# Reshaping a nanobody against VapC

The target was the tRNA(fMet)-specific endonuclease VapC from Candidatus Venteria ishoeyi.

Target sequence: MKYMLDTNTCIYLMKGKPACVREKMLSLHGQEFFLSSIVISELWFGVFKSQQVDKNILILKCFIEPFTELTYGDAANQVYGNIRAKLQKMGTPIGSLDMLIAAHALAESACLVSNNTKEFSRVEGLVLENWIV

Starting nanobody, numbered sequentially along the chain: QVQLVESGGGLVRPGGSLRLSCAASGSLSLFSYVGWYRQAPGKQRELVARIKSSGGTDYADSVKGRFTISRDNAKNAVYLQMNSLKPEDTAVYYCNAEFGGLDEDDYWGQGTQVTVSS

This is the structural model for those sequences.
Amino acid sequence: MKYMLDTNTCIYLMKGKPACVREKMLSLHGQEFFLSSIVISELWFGVFKSQQVDKNILILKCFIEPFTELTYGDAANQVYGNIRAKLQKMGTPIGSLDMLIAAHALAESACLVSNNTKEFSRVEGLVLENWIV
Amino acid sequence: QVQLVESGGGLVRPGGSLRLSCAASGSLSLFSYVGWYRQAPGKQRELVARIKSSGGTDYADSVKGRFTISRDNAKNAVYLQMNSLKPEDTAVYYCNAEFGGLDEDDYWGQGTQVTVSS
């Protein structure tokens, strides 16, 4: 199965807390784990916002390296347009960055890993897992 | 939880070879570094060799040209080929996996003894 991680899930993995998130990921043998370029951008924002920028640059580079980055591209562009139109018509908005991440996961036929299932469940056809128990 | 188990240690004469193996119970490919440290009696544990998820390698100067680290992602295993062994290579060798992150959650094996002597 293809998994895409949202920004918060990456933060939980880097902090090792809650431990169940990292334990779950490491138990999934032979699965593919991807990071959207959108999520990677948000993680870099966190680094430059932090009190220990130089240290956190090195940490983020090490964290990202085992994952495959997926660039937000034309397939995601089209999915985004469709999702946004549907959510607007229904009057059920989600956050702008979350919408990009959801569109990317859907375009890649990936399972999105997030604890924000309340908002992401509004996206039709998106496969979700919450690794926080 | 990931467990690391070393094997392949033993007694070998100077100039001989050994191949160490480290098997993992989980996905080693998700760690930033996987590798080998060693500790001789009365000395501090030191890096021997490590390999990045991307394939890049680091070696201690004392082992360059003699030791080769490799890994098999399908078997969740990492290997250390040790050639031209010297008595000063005598130590307990530990498998190590380093997750990229803000915490200090390194994963360690129990170690395997390598003894190089006549």

All structures and binding changes described here were computed predictions, and none was checked by measurement.

## CDR3 beside target Met14

The first step, Leu102→Tyr in the nanobody's CDR3, outperformed the starting design in silico. Leucine had made a main-chain hydrogen bond with target Met14 and rested against target Lys15 and Ile59. Tyrosine kept all of this and also packed against Met14, so its broader ring probably covered this helical surface more fully. This variant became the working design.

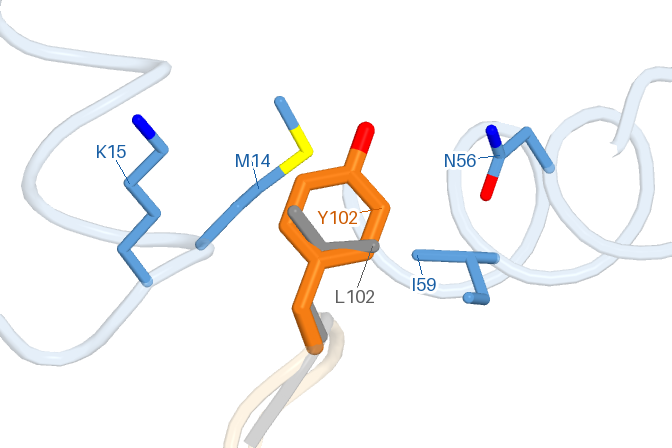
Leu102→Tyr, with the old side chain in gray, the new one in orange, and target Met14, Lys15, Asn56 and Ile59 in blue. In every panel, a dashed line is a polar contact in that particular model; the description keeps to bonds found in a majority of the models.

## CDR1 and CDR2, from target Glu65 to Leu26

Ser32→Leu in CDR1 and Lys52→Arg in CDR2 together outperformed the working design in silico, and both were kept. Position 32 gave up a hydrogen bond to the backbone of target Cys62 but now lay against both Cys62 and Glu65. Where lysine had only leaned on target Glu65, arginine added a salt bridge, a pairing that suits its flat, charged guanidinium group. Binder Ser53 and Ser54 gained hydrogen bonds to the same glutamate, and binder Tyr102 gained one to target Asn56. A richer network around Glu65 seemed the likely benefit, though neither swap was tested alone.

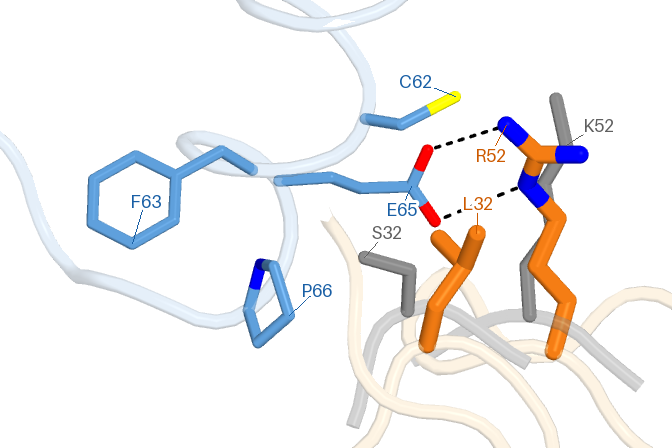
Ser32→Leu and Lys52→Arg beside target Cys62, Phe63, Glu65 and Pro66.

With Ser27→Arg and Ser29→Gly in CDR1, the nanobody underperformed in silico. Arg27 preserved the main-chain hydrogen bond with target Leu26 and added a bond to the backbone of target Gln31, while position 29 only grazed target Pro66 either way. Binder Ser54 lost its packing against target Glu65, but the contacts offered no clear explanation.

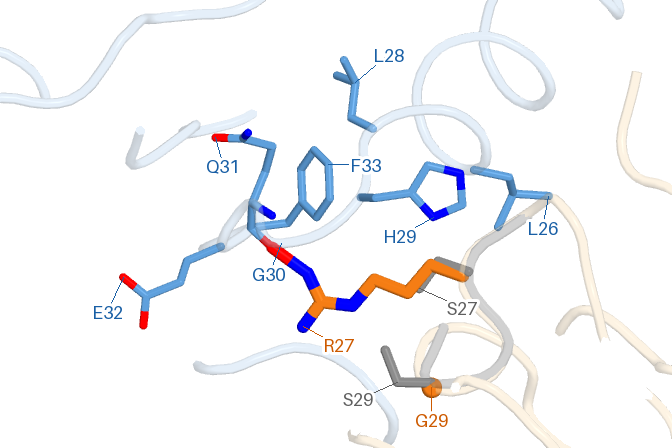
Ser27→Arg and Ser29→Gly near target Leu26, His29, Gln31 and Phe33.

Another CDR1 pair, Leu30→Ile and Leu32→Glu, underperformed by a wide margin in silico. In the working design, Leu30 sat against the hydrophobic target residues Met25, Leu26 and Phe33, and Leu32 against target Cys62 and Glu65. The variant could not be placed reliably on VapC. A carboxylate beside Glu65 may have been repelled, or the β-branched isoleucine may have fitted poorly.

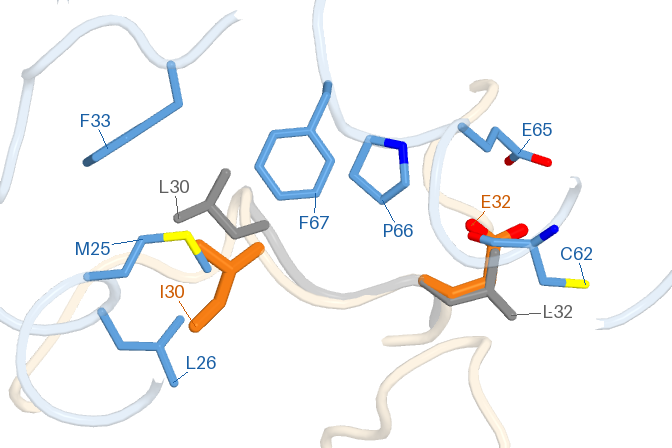
Leu30→Ile and Leu32→Glu laid onto the earlier design's pose, with target Met25, Leu26, Phe33, Cys62 and Glu65.

## CDR3 and its neighboring loops across the target helices

The CDR3 swaps Asp105→Tyr and Asp106→His outperformed the working design in silico and were carried forward. Neither aspartate had held a steady contact; Tyr105 just brushed target Arg22, and His106 still had no stable partner. Elsewhere, binder Leu30 picked up target Phe67 and binder Tyr107 picked up target Leu26, while Leu32 let go of target Glu65 and Tyr102 of target Asn56. The benefit may have been indirect, through a shift in seating or the removal of negative charge.

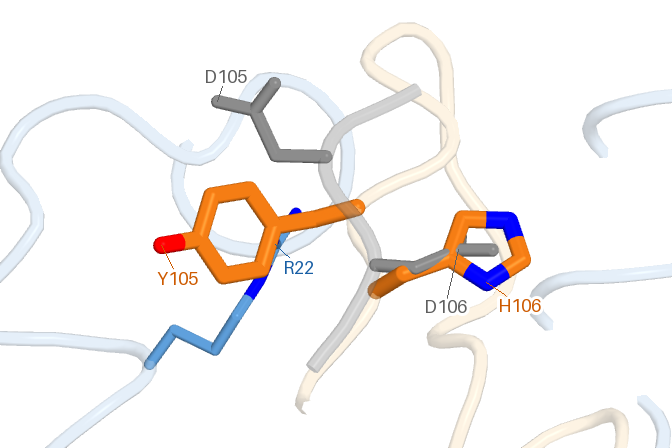
Asp105→Tyr and Asp106→His with target Arg22.

Asp58→Tyr in CDR2, paired with Gly100→Tyr in CDR3, came out about level in silico, leaving the working design unchanged. Position 58 had no steady contact in either form. Gly100 had skimmed target Cys62 and Phe63, whereas tyrosine settled against Cys62, and binder Leu32 regained target Glu65. The extra packing brought no evident advantage.

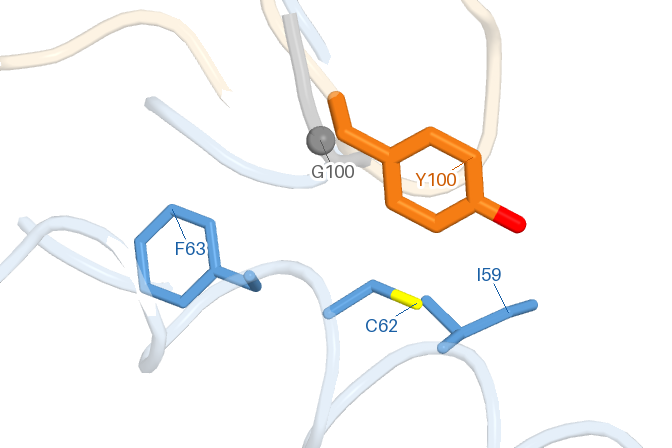
Gly100→Tyr beside target Ile59, Cys62 and Phe63.

A step combining Phe99→Tyr, Gly101→Phe, Tyr102→Glu and Tyr107→Arg, all in CDR3, underperformed heavily in silico. Phe99 had nestled among target Leu13, Arg22, Met25, Leu26 and Phe63, and Gly101 had lain lightly by target Met14 and Ile59. Tyr102 had covered those two and Lys15, while Tyr107 had hydrogen-bonded to target Glu23 and touched Leu26. No trustworthy complex emerged for the variant. A hydroxyl in a greasy site, crowding at the glycine, or charges in place of packed rings could each have been responsible.

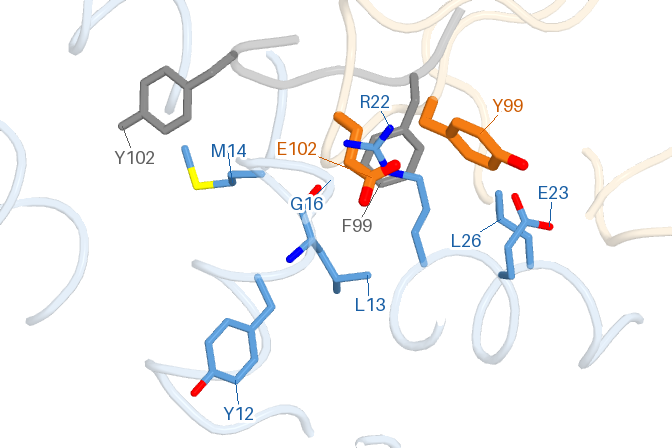
Phe99→Tyr and Tyr102→Glu superposed on the earlier design's pose, with target Leu13, Met14, Arg22, Glu23 and Leu26.

Phe31→Met, Ser53→Arg, Phe99→Met and Tyr102→Gln, spread over all three loops, underperformed in silico. Met31 still touched target Leu26. Arg53 stayed on target Pro66, traded a hydrogen bond to Glu65 for a salt bridge, and bonded to the Cys62 backbone. However, Met99 lost target Leu13, Met25 and Phe63, and Gln102 kept its main-chain bond but stopped packing against target Met14 and Ile59. Binder Leu30, Arg52 and Ser54 also shed contacts. The lost aromatic packing plausibly outweighed the new polar links.

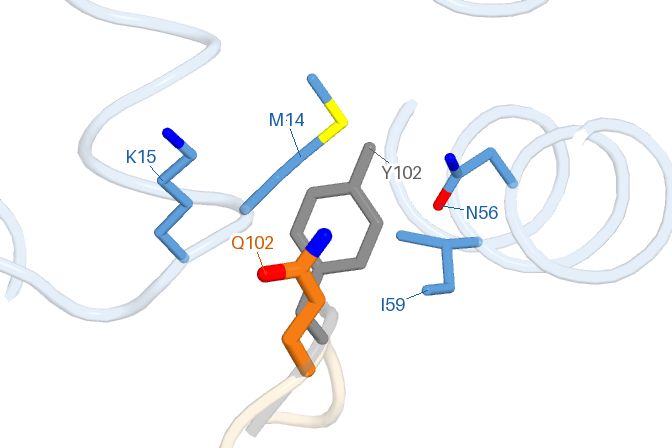
Tyr102→Gln with target Met14, Lys15, Asn56 and Ile59.

The variant carrying Arg52→Thr in CDR2 with Phe99→Ile, Gly100→Leu and Tyr102→His in CDR3 greatly underperformed in silico. Its placement was too uncertain for new contacts to be read. Threonine could not have replaced the salt bridge to target Glu65, and the smaller side chains at 99 and 102 probably covered less of the target's helices, but the causes could not be separated.

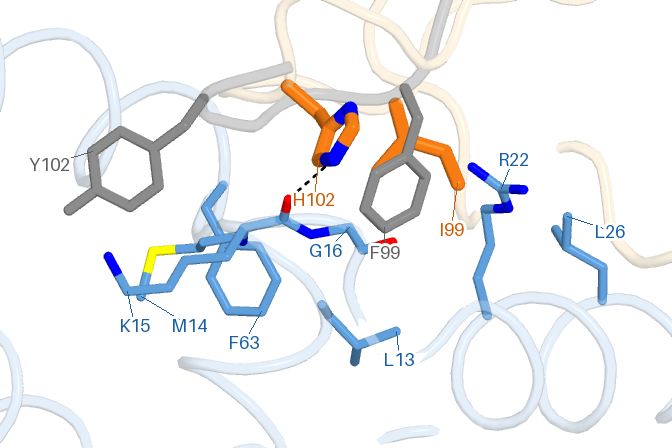
Phe99→Ile and Tyr102→His with target Leu13, Met14, Lys15, Arg22, Leu26 and Phe63.

Leu28→Ile in CDR1, with Phe99→Trp, Tyr102→Phe and Glu104→Val in CDR3, underperformed in silico. Positions 28 and 104 had no lasting contact before or after, and Phe102 reproduced the tyrosine's contacts. Trp99 gained a hydrogen bond to the backbone of target Leu13 but lost target Phe63. The larger indole may have fitted this site less well, although other swaps came with it.

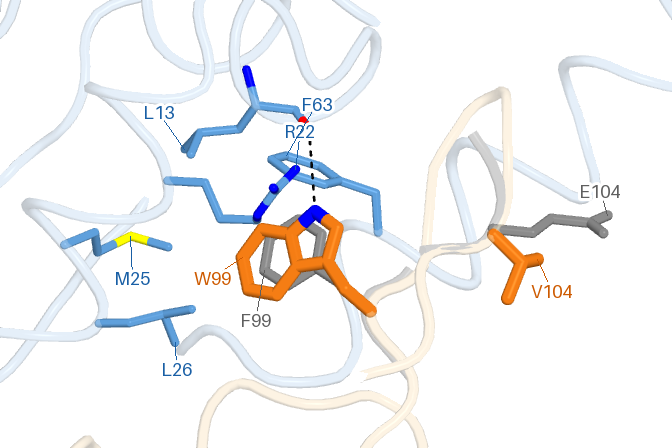
Phe99→Trp and Glu104→Val with target Leu13, Arg22, Met25, Leu26 and Phe63.

## The rim of the interface

On its own, Asp58→Tyr roughly matched the working design in silico and was not kept. Neither side chain at this CDR2 position engaged VapC steadily.

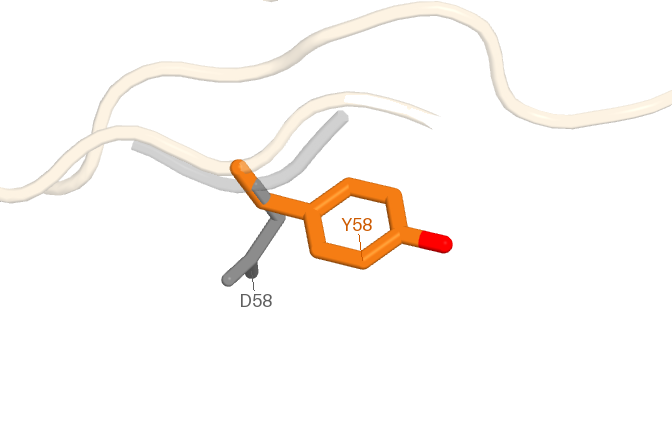
Asp58→Tyr, with no target residue close enough to draw.

Gly100→Tyr alone made little difference in silico and was set aside. The ring replaced glycine's glancing contacts with packing against target Ile59 and Cys62. Meanwhile, binder Leu32 gained packing on target Glu65 as Ser54 lost it, so the changes may have been too small to matter.

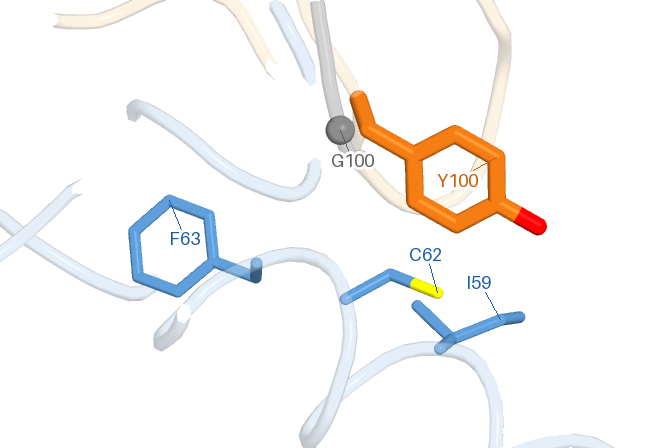
Gly100→Tyr near target Ile59, Cys62 and Phe63.

The single CDR2 swap Thr57→Ile performed about the same as the working design in silico and was not adopted. Neither threonine nor isoleucine found a steady partner on the target.

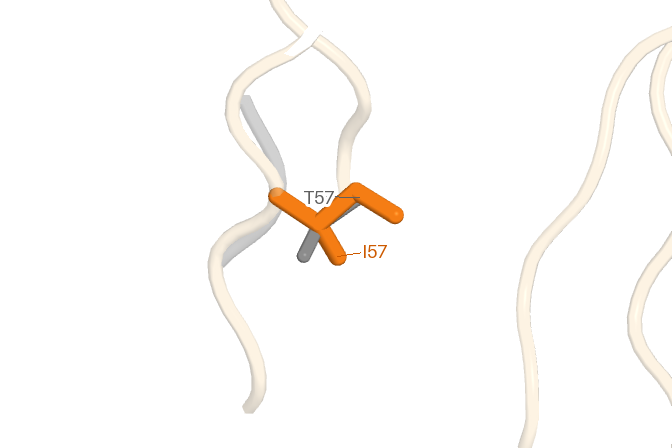
Thr57→Ile, with no target residue within drawing range.

Gly26→Phe in CDR1 and Asp103→Tyr in CDR3 together underperformed in silico. Binder Phe26 packed against target Leu26, which glycine had only grazed. Asp103, however, had formed a salt bridge with target Arg22, and tyrosine offered just faint contact with target Met14 and Lys15. Binder Tyr107 also lost its hydrogen bond to target Glu23, and target His29 exchanged packing with binder Asn76 for a bond to the backbone of binder Ser25. The broken charge pair was a plausible cost.

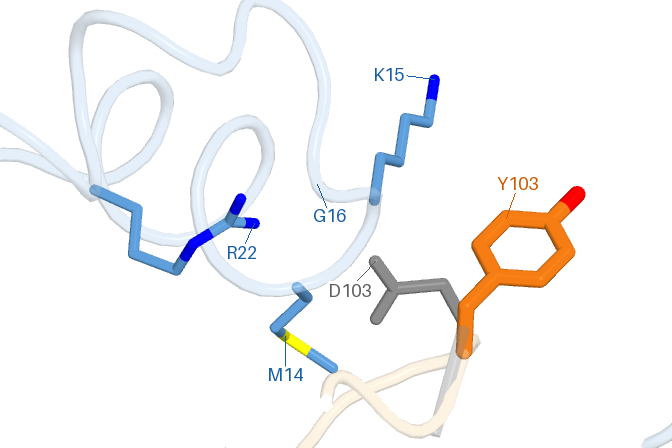
Asp103→Tyr beside target Met14, Lys15, Gly16 and Arg22.

Tyr33→Ile in CDR1 plus Glu104→Val in CDR3 ran about even in silico, so the working design stood. Neither position held a steady contact in either version, and packing against target Glu65 merely passed from binder Arg52 to Leu32.

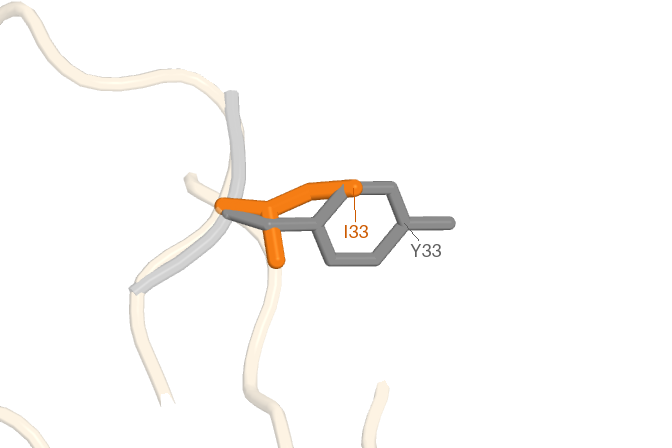
Tyr33→Ile, with no target residue near enough to show.

Combined, Thr57→Ile, Asp58→Tyr, Gly100→Tyr and Glu104→Val outperformed the working design in silico, and all four were kept. Only Tyr100 made steady contact, against target Cys62. Elsewhere, binder Leu32 gained target Glu65 and Pro66, and Tyr105 gained target Gly16. Each swap had looked neutral alone or in a pair, so small effects may have added up or slightly reseated the loops. The contacts did not reveal which swaps were needed.

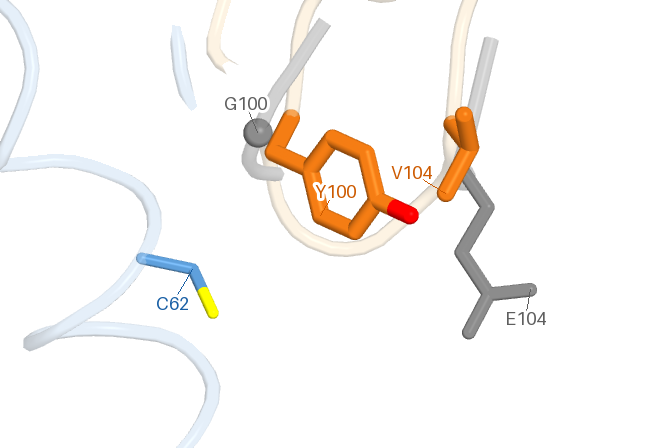
Gly100→Tyr and Glu104→Val with target Cys62.

With Phe31→Pro in CDR1 and Gly101→Ser in CDR3, the nanobody underperformed the new working design in silico. Ser101 turned a light touch on target Met14 into packing. Pro31, though, only skimmed target Leu26 and Pro66, where phenylalanine had rested on Leu26, and binder Leu32 lost target Pro66. Proline may have both removed useful surface and constrained the loop.

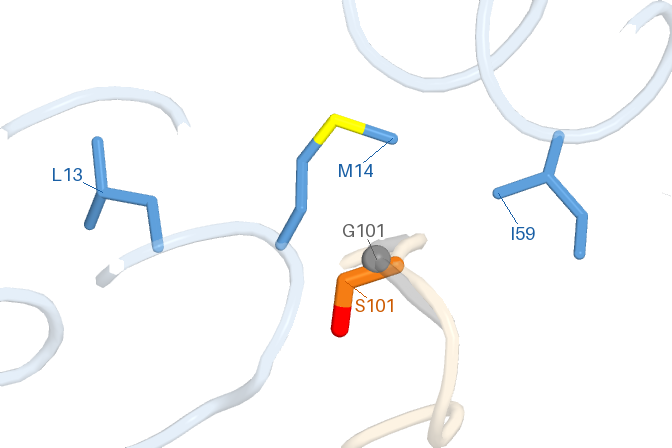
Gly101→Ser near target Leu13, Met14 and Ile59.

## The whole interface

The best design carried Ser32→Leu, Lys52→Arg, Thr57→Ile, Asp58→Tyr, Gly100→Tyr, Leu102→Tyr, Glu104→Val, Asp105→Tyr and Asp106→His. It far outperformed the starting nanobody in silico, and its interface was predicted with confidence.

Final sequence: QVQLVESGGGLVRPGGSLRLSCAASGSLSLFLYVGWYRQAPGKQRELVARIRSSGGIYYADSVKGRFTISRDNAKNAVYLQMNSLKPEDTAVYYCNAEFYGYDVYHYWGQGTQVTVSS

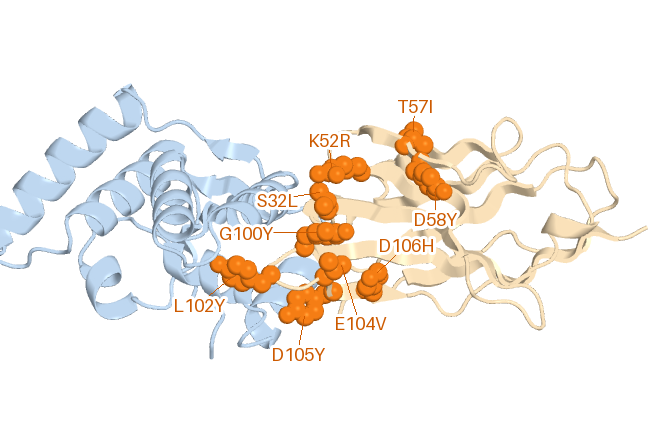
The final complex, with VapC in pale blue, the nanobody in pale orange, and side chains that differ from the start as orange spheres.

The predictions favored hydrophobic cover of the target's helices. Binder Phe99 lay among target Leu13, Met25, Leu26 and Phe63, supported by binder Leu30, Phe31 and Tyr107 around Leu26. At binder position 102, tyrosine was preferred to leucine over target Met14, Lys15 and Ile59, the only gain traced to a single swap.

Around this core, the predictions favored complementary charges and hydrogen bonds: binder Arg52, Ser53 and Ser54 on target Glu65 with binder Leu32 alongside, and aspartate at binder 103, which had paired with target Arg22. Replacing acidic residues that lacked steady contacts was favored in certain combinations.

The changes to avoid, judged only from combined swaps, were replacing binder Phe99 or Asp103, placing an acid at binder 32 or 102, and giving up the ring at binder 31. Extra hydrogen bonds did not rescue variants that also lost core packing.